Substitutions in a nanobody against a bacterial bAvd-like protein

The binder covers a helical surface of a bacterial bAvd-like domain-containing protein, where nonpolar side chains lie among glutamates and lysines. Every structure and binding outcome here comes from computation, not from measurement.

Target sequence: MTLANKPKLYLAMYKFIKYLYTLVHNFPKEYKYSLGENILQSGWETLDDIVFANNLPNTKKKPYIKRACGNFERLILKLHMAFKLKLFSPKQMEFIILHEVEIEKMLKGWYKWANQKY

Starting nanobody (VHH): EVQLVESGGGLVQAGGFLRLSCELRGSLFSDYVMAWFRQAPGKEREFVAGMYSSGVSVEFVKGRFTISRDNAKSTVYLQMSSLKPEDTAIYFCARSEESFTRLREENFAYWGRGTQVTVSS

The two are predicted to dock like this:
Amino acid sequence: MTLANKPKLYLAMYKFIKYLYTLVHNFPKEYKYSLGENILQSGWETLDDIVFANNLPNTKKKPYIKRACGNFERLILKLHMAFKLKLFSPKQMEFIILHEVEIEKMLKGWYKWANQKY
Amino acid sequence: EVQLVESGGGLVQAGGFLRLSCELRGSLFSDYVMAWFRQAPGKEREFVAGMYSSGVSVEFVKGRFTISRDNAKSTVYLQMSSLKPEDTAIYFCARSEESFTRLREENFAYWGRGTQVTVSS
Repeated sequence: MTLANKPKLYLAMYKFIKYLYTLVHNFPKEYKYSLGENILQSGWETLDDIVFANNLPNTKKKPYIKRACGNFERLILKLHMAFKLKLFSPKQMEFIILHEVEIEKMLKGWYKWANQKY
Repeated sequence: EVQLVESGGGLVQAGGFLRLSCELRGSLFSDYVMAWFRQAPGKEREFVAGMYSSGVSVEFVKGRFTISRDNAKSTVYLQMSSLKPEDTAIYFCARSEESFTRLREENFAYWGRGTQVTVSS
């Protein structure tokens, strides 16, 4: 709630994490508390970095935006692994990829802005 | 030698339709991710649509663009509808090295030379 009127990136990532919880809930037990928990943690680490960067002066944001990008990269890697392990249906993976493309575009744009100015 | 040949671009009025085609030559078609990217002047190349070898497809442009493939013709299509001036760009066809990859520019090994789409108001 401390983000400047709930910026678009925060909301997109929050909604994505919410969706990931519904998917991980249905993982078989042998994956739920290993890969599943790892997926959810990577999602939260990404969102945490977004929140932290938003609460810093503009001159201090760049390293945390970069870290958010890195954590998002790790999240996506794990989601693609889960798909290879047949933990997602093709339709579910299609929806995941739409989230991936949208959020990555916003993160890259934010880092580009920070990198050009600071 | 792997080649990607795009066709079907051109000048079209806003609200119009185009179908882009991309023929893959020199390789098997059905085992790879095929994608369309676009690049407007002064902007970075961006993902438009992709199709995995499994048949899973992703279209980033909000219900207006549809990717499809014809394995017999080794051709992937981009059906574009309700075209807007902001869709003006060079459209590139791309193929992966693997049957599964992320839909990012750097994950595609083979590229066509592109086809121009210009949407006039």

Numbering runs sequentially along each chain, not by an antibody scheme, and residues are the binder's unless assigned to the target. Each variant is made from and compared with the parent, the best design so far. The starting design has no reliable modelled placement on the target, so its contacts are unknown.

1. What happens when p.Tyr52His in the CDR2 loop accompanies p.Arg102Asn in the CDR3 loop, shrinking a ring and removing a positive charge? Result: Predicted binding is weaker. The variant cannot be placed reliably either, so no contacts explain the loss.

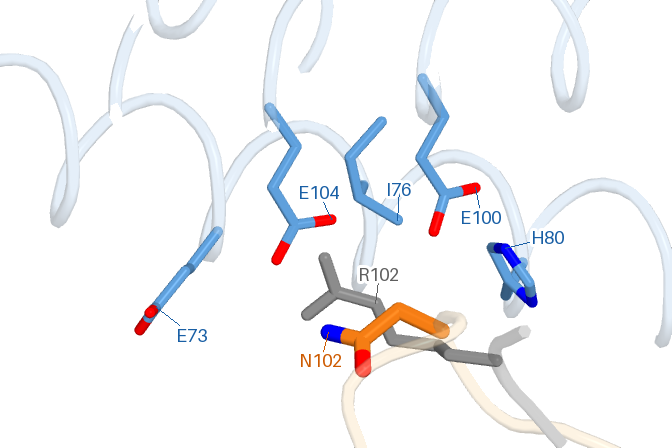
Close-up of p.Arg102Asn, with the old side chain gray, the new one orange, and target residues including Glu73, Glu100 and Glu104 blue. Each close-up shows one of several predicted models, with close polar atoms joined by dashes; the text goes by what most predictions agree on, which may be fewer bonds.

2. In CDR3, p.Phe100Ser trades a ring for a small polar group, and p.Arg102Ile trades charge for branched hydrocarbon. How does the pair fare? Result: It is predicted to impair binding. The placement stays uncertain, and the two effects cannot be separated.

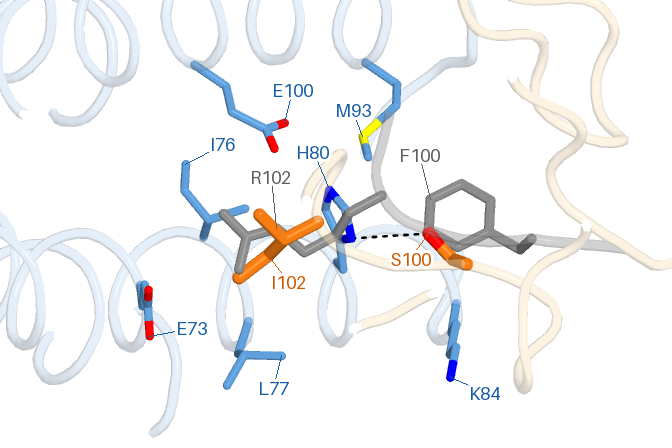
Substitutions p.Arg102Ile and p.Phe100Ser, with target Ile76, His80 and Lys84.

3. What follows from adding a hydroxyl with p.Phe100Tyr while constraining the CDR3 backbone with p.Arg102Pro? Result: The modelled interaction gets weaker. Proline may restrict the loop unhelpfully, but there is no dependable structure to show it.

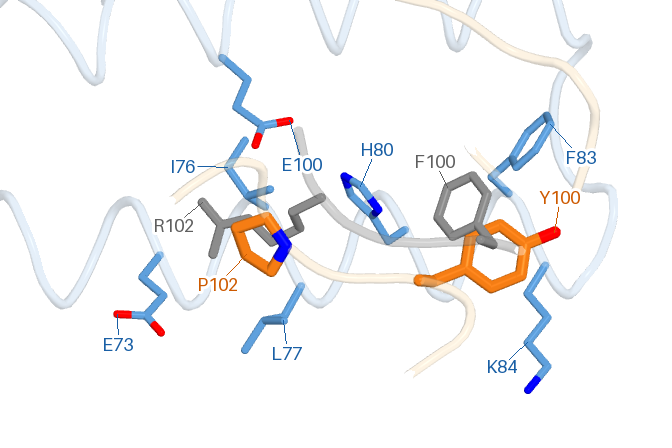
Substitutions p.Arg102Pro and p.Phe100Tyr, with target Ile76, His80 and Phe83.

4. The CDR3 substitution p.Arg104Lys keeps the positive charge but carries it on an amine. What is its effect? Result: This variant is expected to be a weaker binder. Its contacts are unresolved, though the outcome suggests that charge alone does not replace arginine's broad, hydrogen-bonding tip.

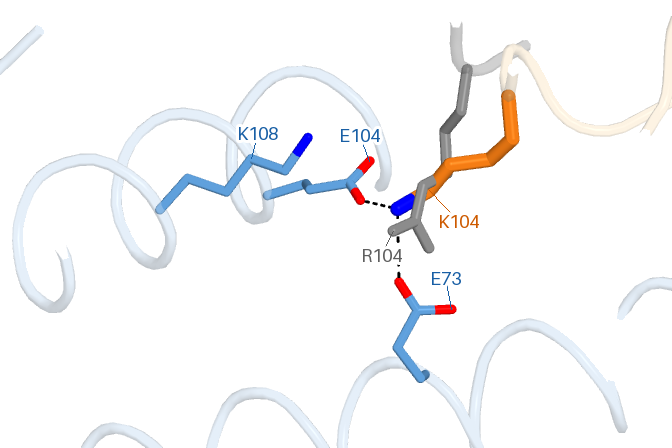
Substitution p.Arg104Lys, with target Glu73, Glu104 and Lys108.

5. How does a short, nonpolar side chain fare at the same position, as p.Arg104Val? Result: Predicted binding is weaker, with no trustworthy placement. Both lysine and valine fall short, which points to a preference for arginine itself.

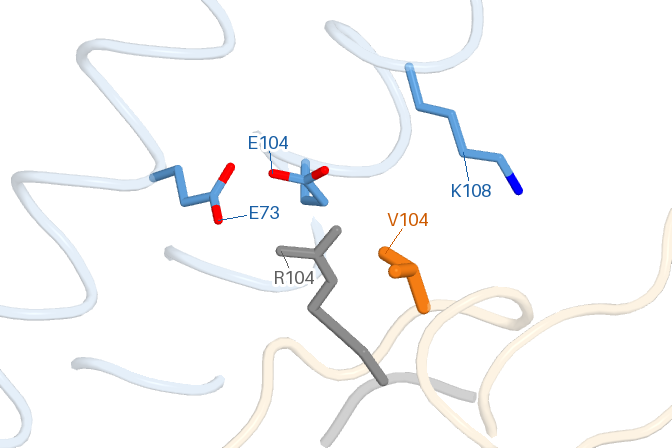
Substitution p.Arg104Val, with target Glu73, Glu104 and Lys108.

6. Together, p.Ser57Asp in CDR2 and p.Phe100Asp and p.Arg102Leu in CDR3 make the loops more negative. Which way does the prediction move? Result: The modelled interaction weakens. Repulsion from target glutamates is plausible, but the geometry is too uncertain to confirm it.

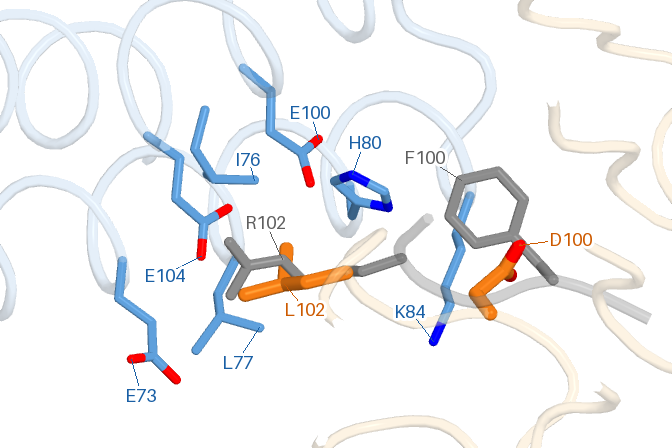
Substitutions p.Arg102Leu and p.Phe100Asp, with target Glu73, His80 and Lys84.

7. What if p.Tyr52Gly removes this CDR2 side chain altogether? Result: The substitution is predicted to impair binding. No contacts can be assigned, though lost aromatic surface or a floppier loop could contribute.

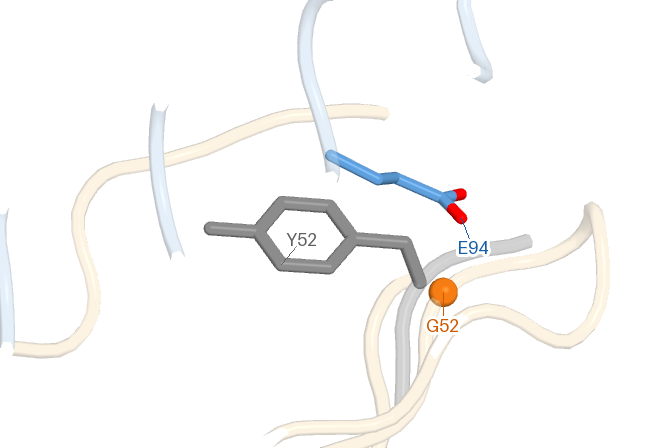
Substitution p.Tyr52Gly, with target Glu94 and the old binder laid onto the new pose.

8. How does a larger ring, p.Tyr52Trp, combine with a flexible, neutral chain, p.Arg102Met? Result: A weaker binder is expected. The complex remains poorly defined and offers no explanation.

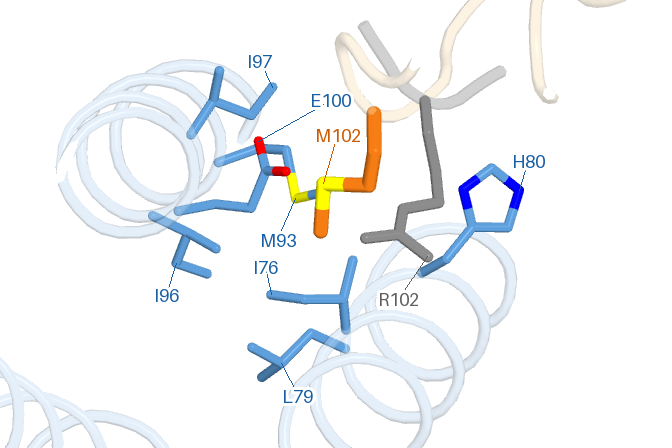
Substitution p.Arg102Met, with target Ile76, His80 and Ile97.

9. In CDR2, p.Val58Ile adds a carbon, while in CDR3, p.Arg102Trp introduces a bulky ring and p.Glu106Asp shortens an acid. What is the net effect? Result: Predicted binding is weaker. Without a credible placement, the loss cannot be traced to any one substitution.

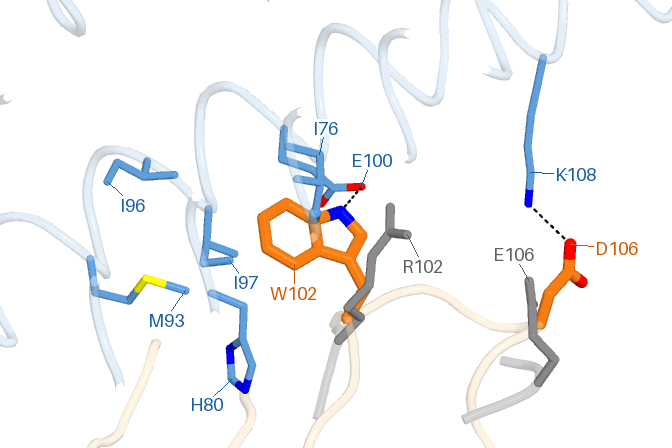
Substitutions p.Arg102Trp and p.Glu106Asp, with target His80, Ile97 and Lys108.

10. What does p.Thr101Asn do by replacing a branched, hydroxyl-bearing CDR3 side chain with an amide? Result: The modelled interaction gets weaker. Contacts remain unknown, but the loop may prefer a side chain that branches near the backbone.

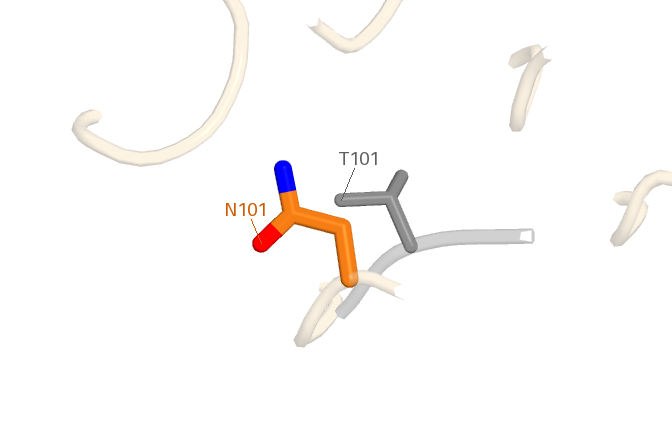
Substitution p.Thr101Asn, with no target residue close enough to draw.

11. How does CDR3 respond to p.Phe100Tyr together with the charge reversal p.Arg104Glu? Result: The pair is predicted to impair binding, and the starting design remains the parent. No reliable complex emerges. The loss fits the other Arg104 replacements, although the tyrosine could also contribute.

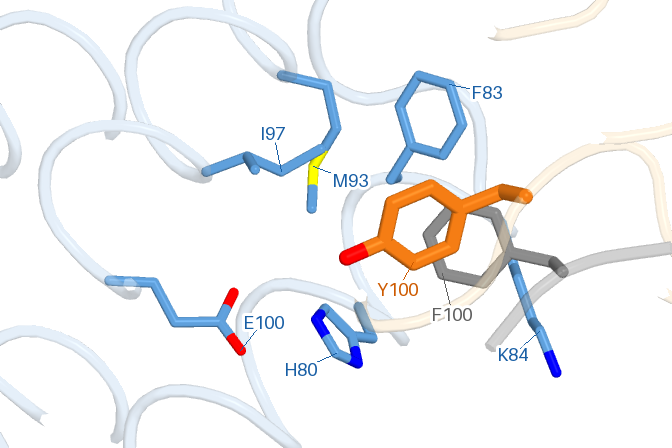
Substitution p.Phe100Tyr, with target His80, Phe83 and Lys84.

12. In CDR3, p.Ser99Asp adds a negative charge and p.Phe100Leu exchanges a ring for branched hydrocarbon. How does the pair fare? Result: Predicted binding is stronger, and this variant becomes the parent. It has a defined placement, in which Asp99 forms a salt bridge with target Lys84 and Leu100 rests against target His80, Phe83, Lys84 and Met93. A charge pair beside a nonpolar contact probably anchors the loop, though neither substitution is tested alone.

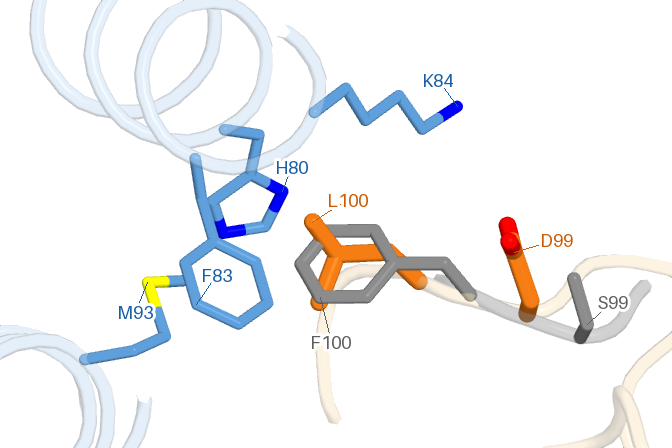
Substitutions p.Phe100Leu and p.Ser99Asp, with target His80, Phe83, Lys84 and Met93.

13. Phe29 in CDR1 has no consistent target contact, Ser57 in CDR2 grazes target Glu94, and Thr101 in CDR3 just reaches target His80. What follows from p.Phe29Ser, p.Ser57His and p.Thr101Val? Result: The modelled interaction gets much stronger, and all three are carried forward. His57 makes a backbone hydrogen bond with target Glu94, Val101 brushes target His80 and Glu100, and Ser29 makes no lasting contact. The new bond may secure CDR2 while valine preserves threonine's branching, but the credit cannot be divided.

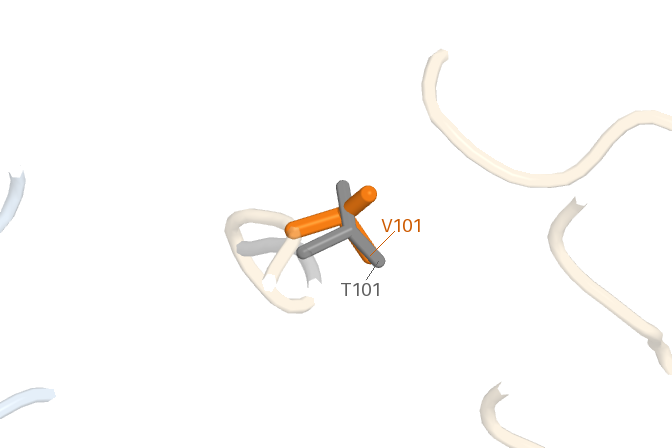
Substitution p.Thr101Val, with no target residue close enough to draw.

14. Val58 in CDR2 lies against target Glu94, Ile97 and Leu98, and Leu100 in CDR3 against target His80, Phe83 and Lys84. What comes of enlarging both, with p.Val58Ile and p.Leu100Phe? Result: The variant is expected to be a weaker binder, so the parent stays. Ile58 keeps the same partners. Phe100 makes a backbone hydrogen bond with target His80 and meets target His80, Phe83 and Met93, but no longer target Lys84. Extra bulk at either position may fit less well despite the added bond.

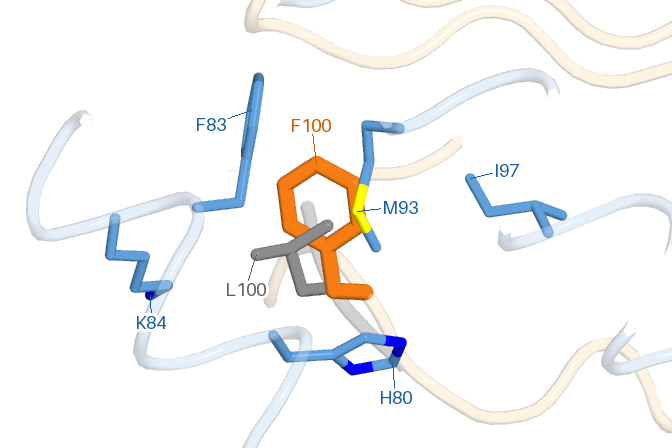
Substitution p.Leu100Phe, with target His80, Phe83, Lys84 and Met93.

15. Tyr52 in CDR2 rests on target Ile97, and Leu103 in CDR3 on target Val101. Arg102 forms salt bridges with target Glu73, Glu100 and Glu104 and lies along target Ile76 and Glu100. What do p.Tyr52Leu, p.Arg102Leu and p.Leu103Glu do? Result: Predicted binding is much weaker, and none is kept. Leu52 contacts target His80, Met93 and Ile97, while Leu102 meets target Ile97 and makes no salt bridges. Glu103 presses against target Glu100, Val101 and Glu104, bringing like charges together. Elsewhere, Glu44 and Phe60 gain contacts with target Lys112 and Lys105 respectively, and Asp99 gains a backbone hydrogen bond with target His80. However, His57 loses its bond with target Glu94, and Leu100 leaves target His80 and Lys84. Removing a positive charge and adding a negative one beside an acidic patch probably contributes to the loss.

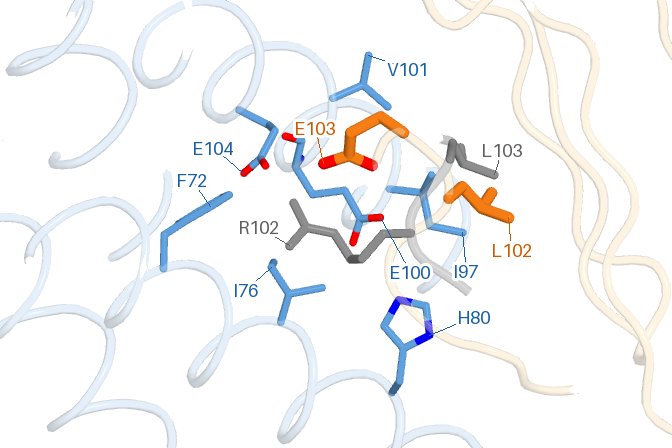
Substitutions p.Arg102Leu and p.Leu103Glu, with target Ile97, Glu100, Val101 and Glu104.

16. Tyr52 sits against target Ile97. What happens when p.Tyr52Arg puts a long, positive side chain in this CDR2 position? Result: The substitution is predicted to impair binding severely and is not kept. The nanobody can no longer be placed reliably, so new contacts are unknown. A charged group probably suits this nonpolar neighbour less well than tyrosine's ring does.

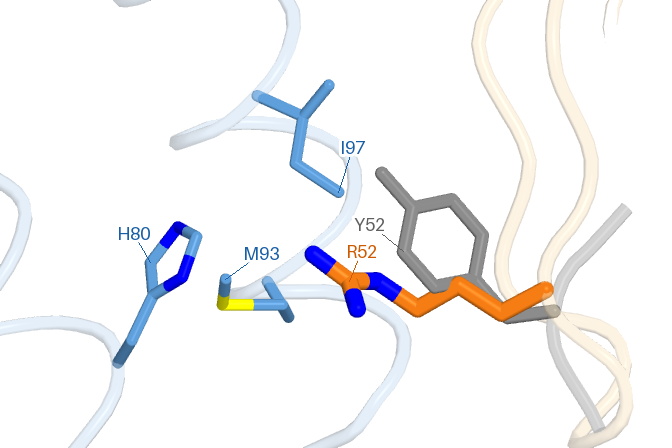
Substitution p.Tyr52Arg, with target His80, Met93 and Ile97.

17. Glu105 in CDR3 has no persistent contact with the target. What is the effect of p.Glu105Pro? Result: The variant is expected to be a stronger binder and becomes the parent. Pro105 has no persistent contact either, so contacts do not explain the gain. Proline may steady the loop, or losing a negative charge may help near an acidic surface.

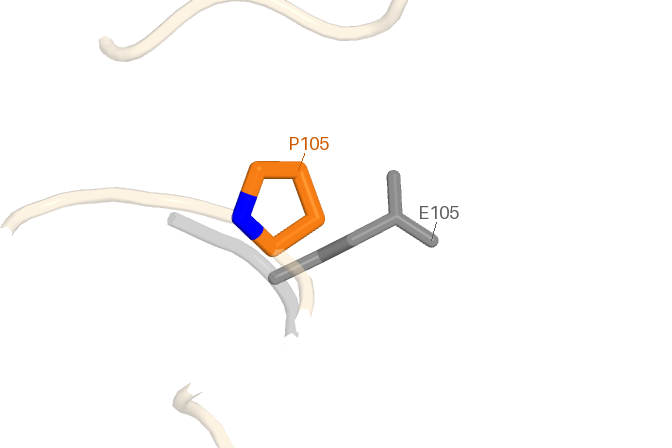
Substitution p.Glu105Pro, with no target residue close enough to draw.

The best design overall is variant 17, which carries p.Phe29Ser, p.Ser57His, p.Ser99Asp, p.Phe100Leu, p.Thr101Val and p.Glu105Pro. Its predicted binding is much stronger than the starting design's, and its interface is modelled with moderate confidence.

Final sequence: EVQLVESGGGLVQAGGFLRLSCELRGSLSSDYVMAWFRQAPGKEREFVAGMYSSGVHVEFVKGRFTISRDNAKSTVYLQMSSLKPEDTAIYFCARSEEDLVRLRPENFAYWGRGTQVTVSS

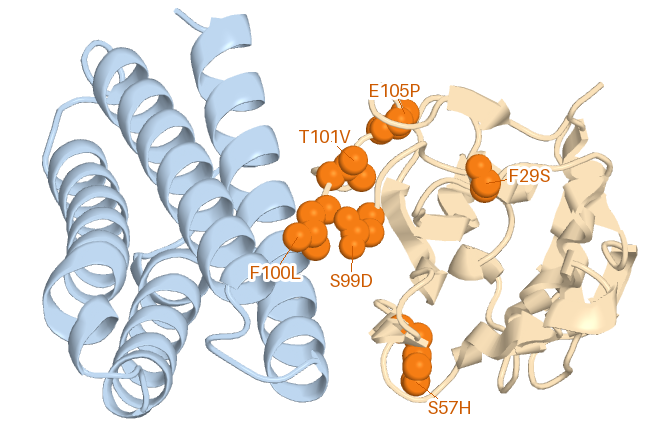
The whole final complex, with the target pale blue, the binder pale orange and side chains that differ from the start as orange spheres.

Against this target, the predictions favor matched charges around a nonpolar centre. Arg102 and Arg104 both pair with target Glu73 and Glu104, and Arg102 also reaches target Glu100. The acidic Asp99 and framework Glu46 pair with target Lys84 and Lys105 respectively.

For packing, they favor leucine at position 100 against target His80, Phe83 and Lys84, and tyrosine at 52 against target Ile97. The compact Val56 and Val58 together cover target Pro90, Glu94, Ile97 and Leu98, flanking the backbone hydrogen bond of His57. Framework Phe47 and Phe60 lay aromatic rings on target Val101, and proline is favored over glutamate at binder position 105.

The predictions disfavor replacing Tyr52 or Arg104. They also argue against removing Arg102, enlarging positions 58 and 100 together, or placing an acid at 103 beside the target's glutamates, although that evidence comes only from combined substitutions.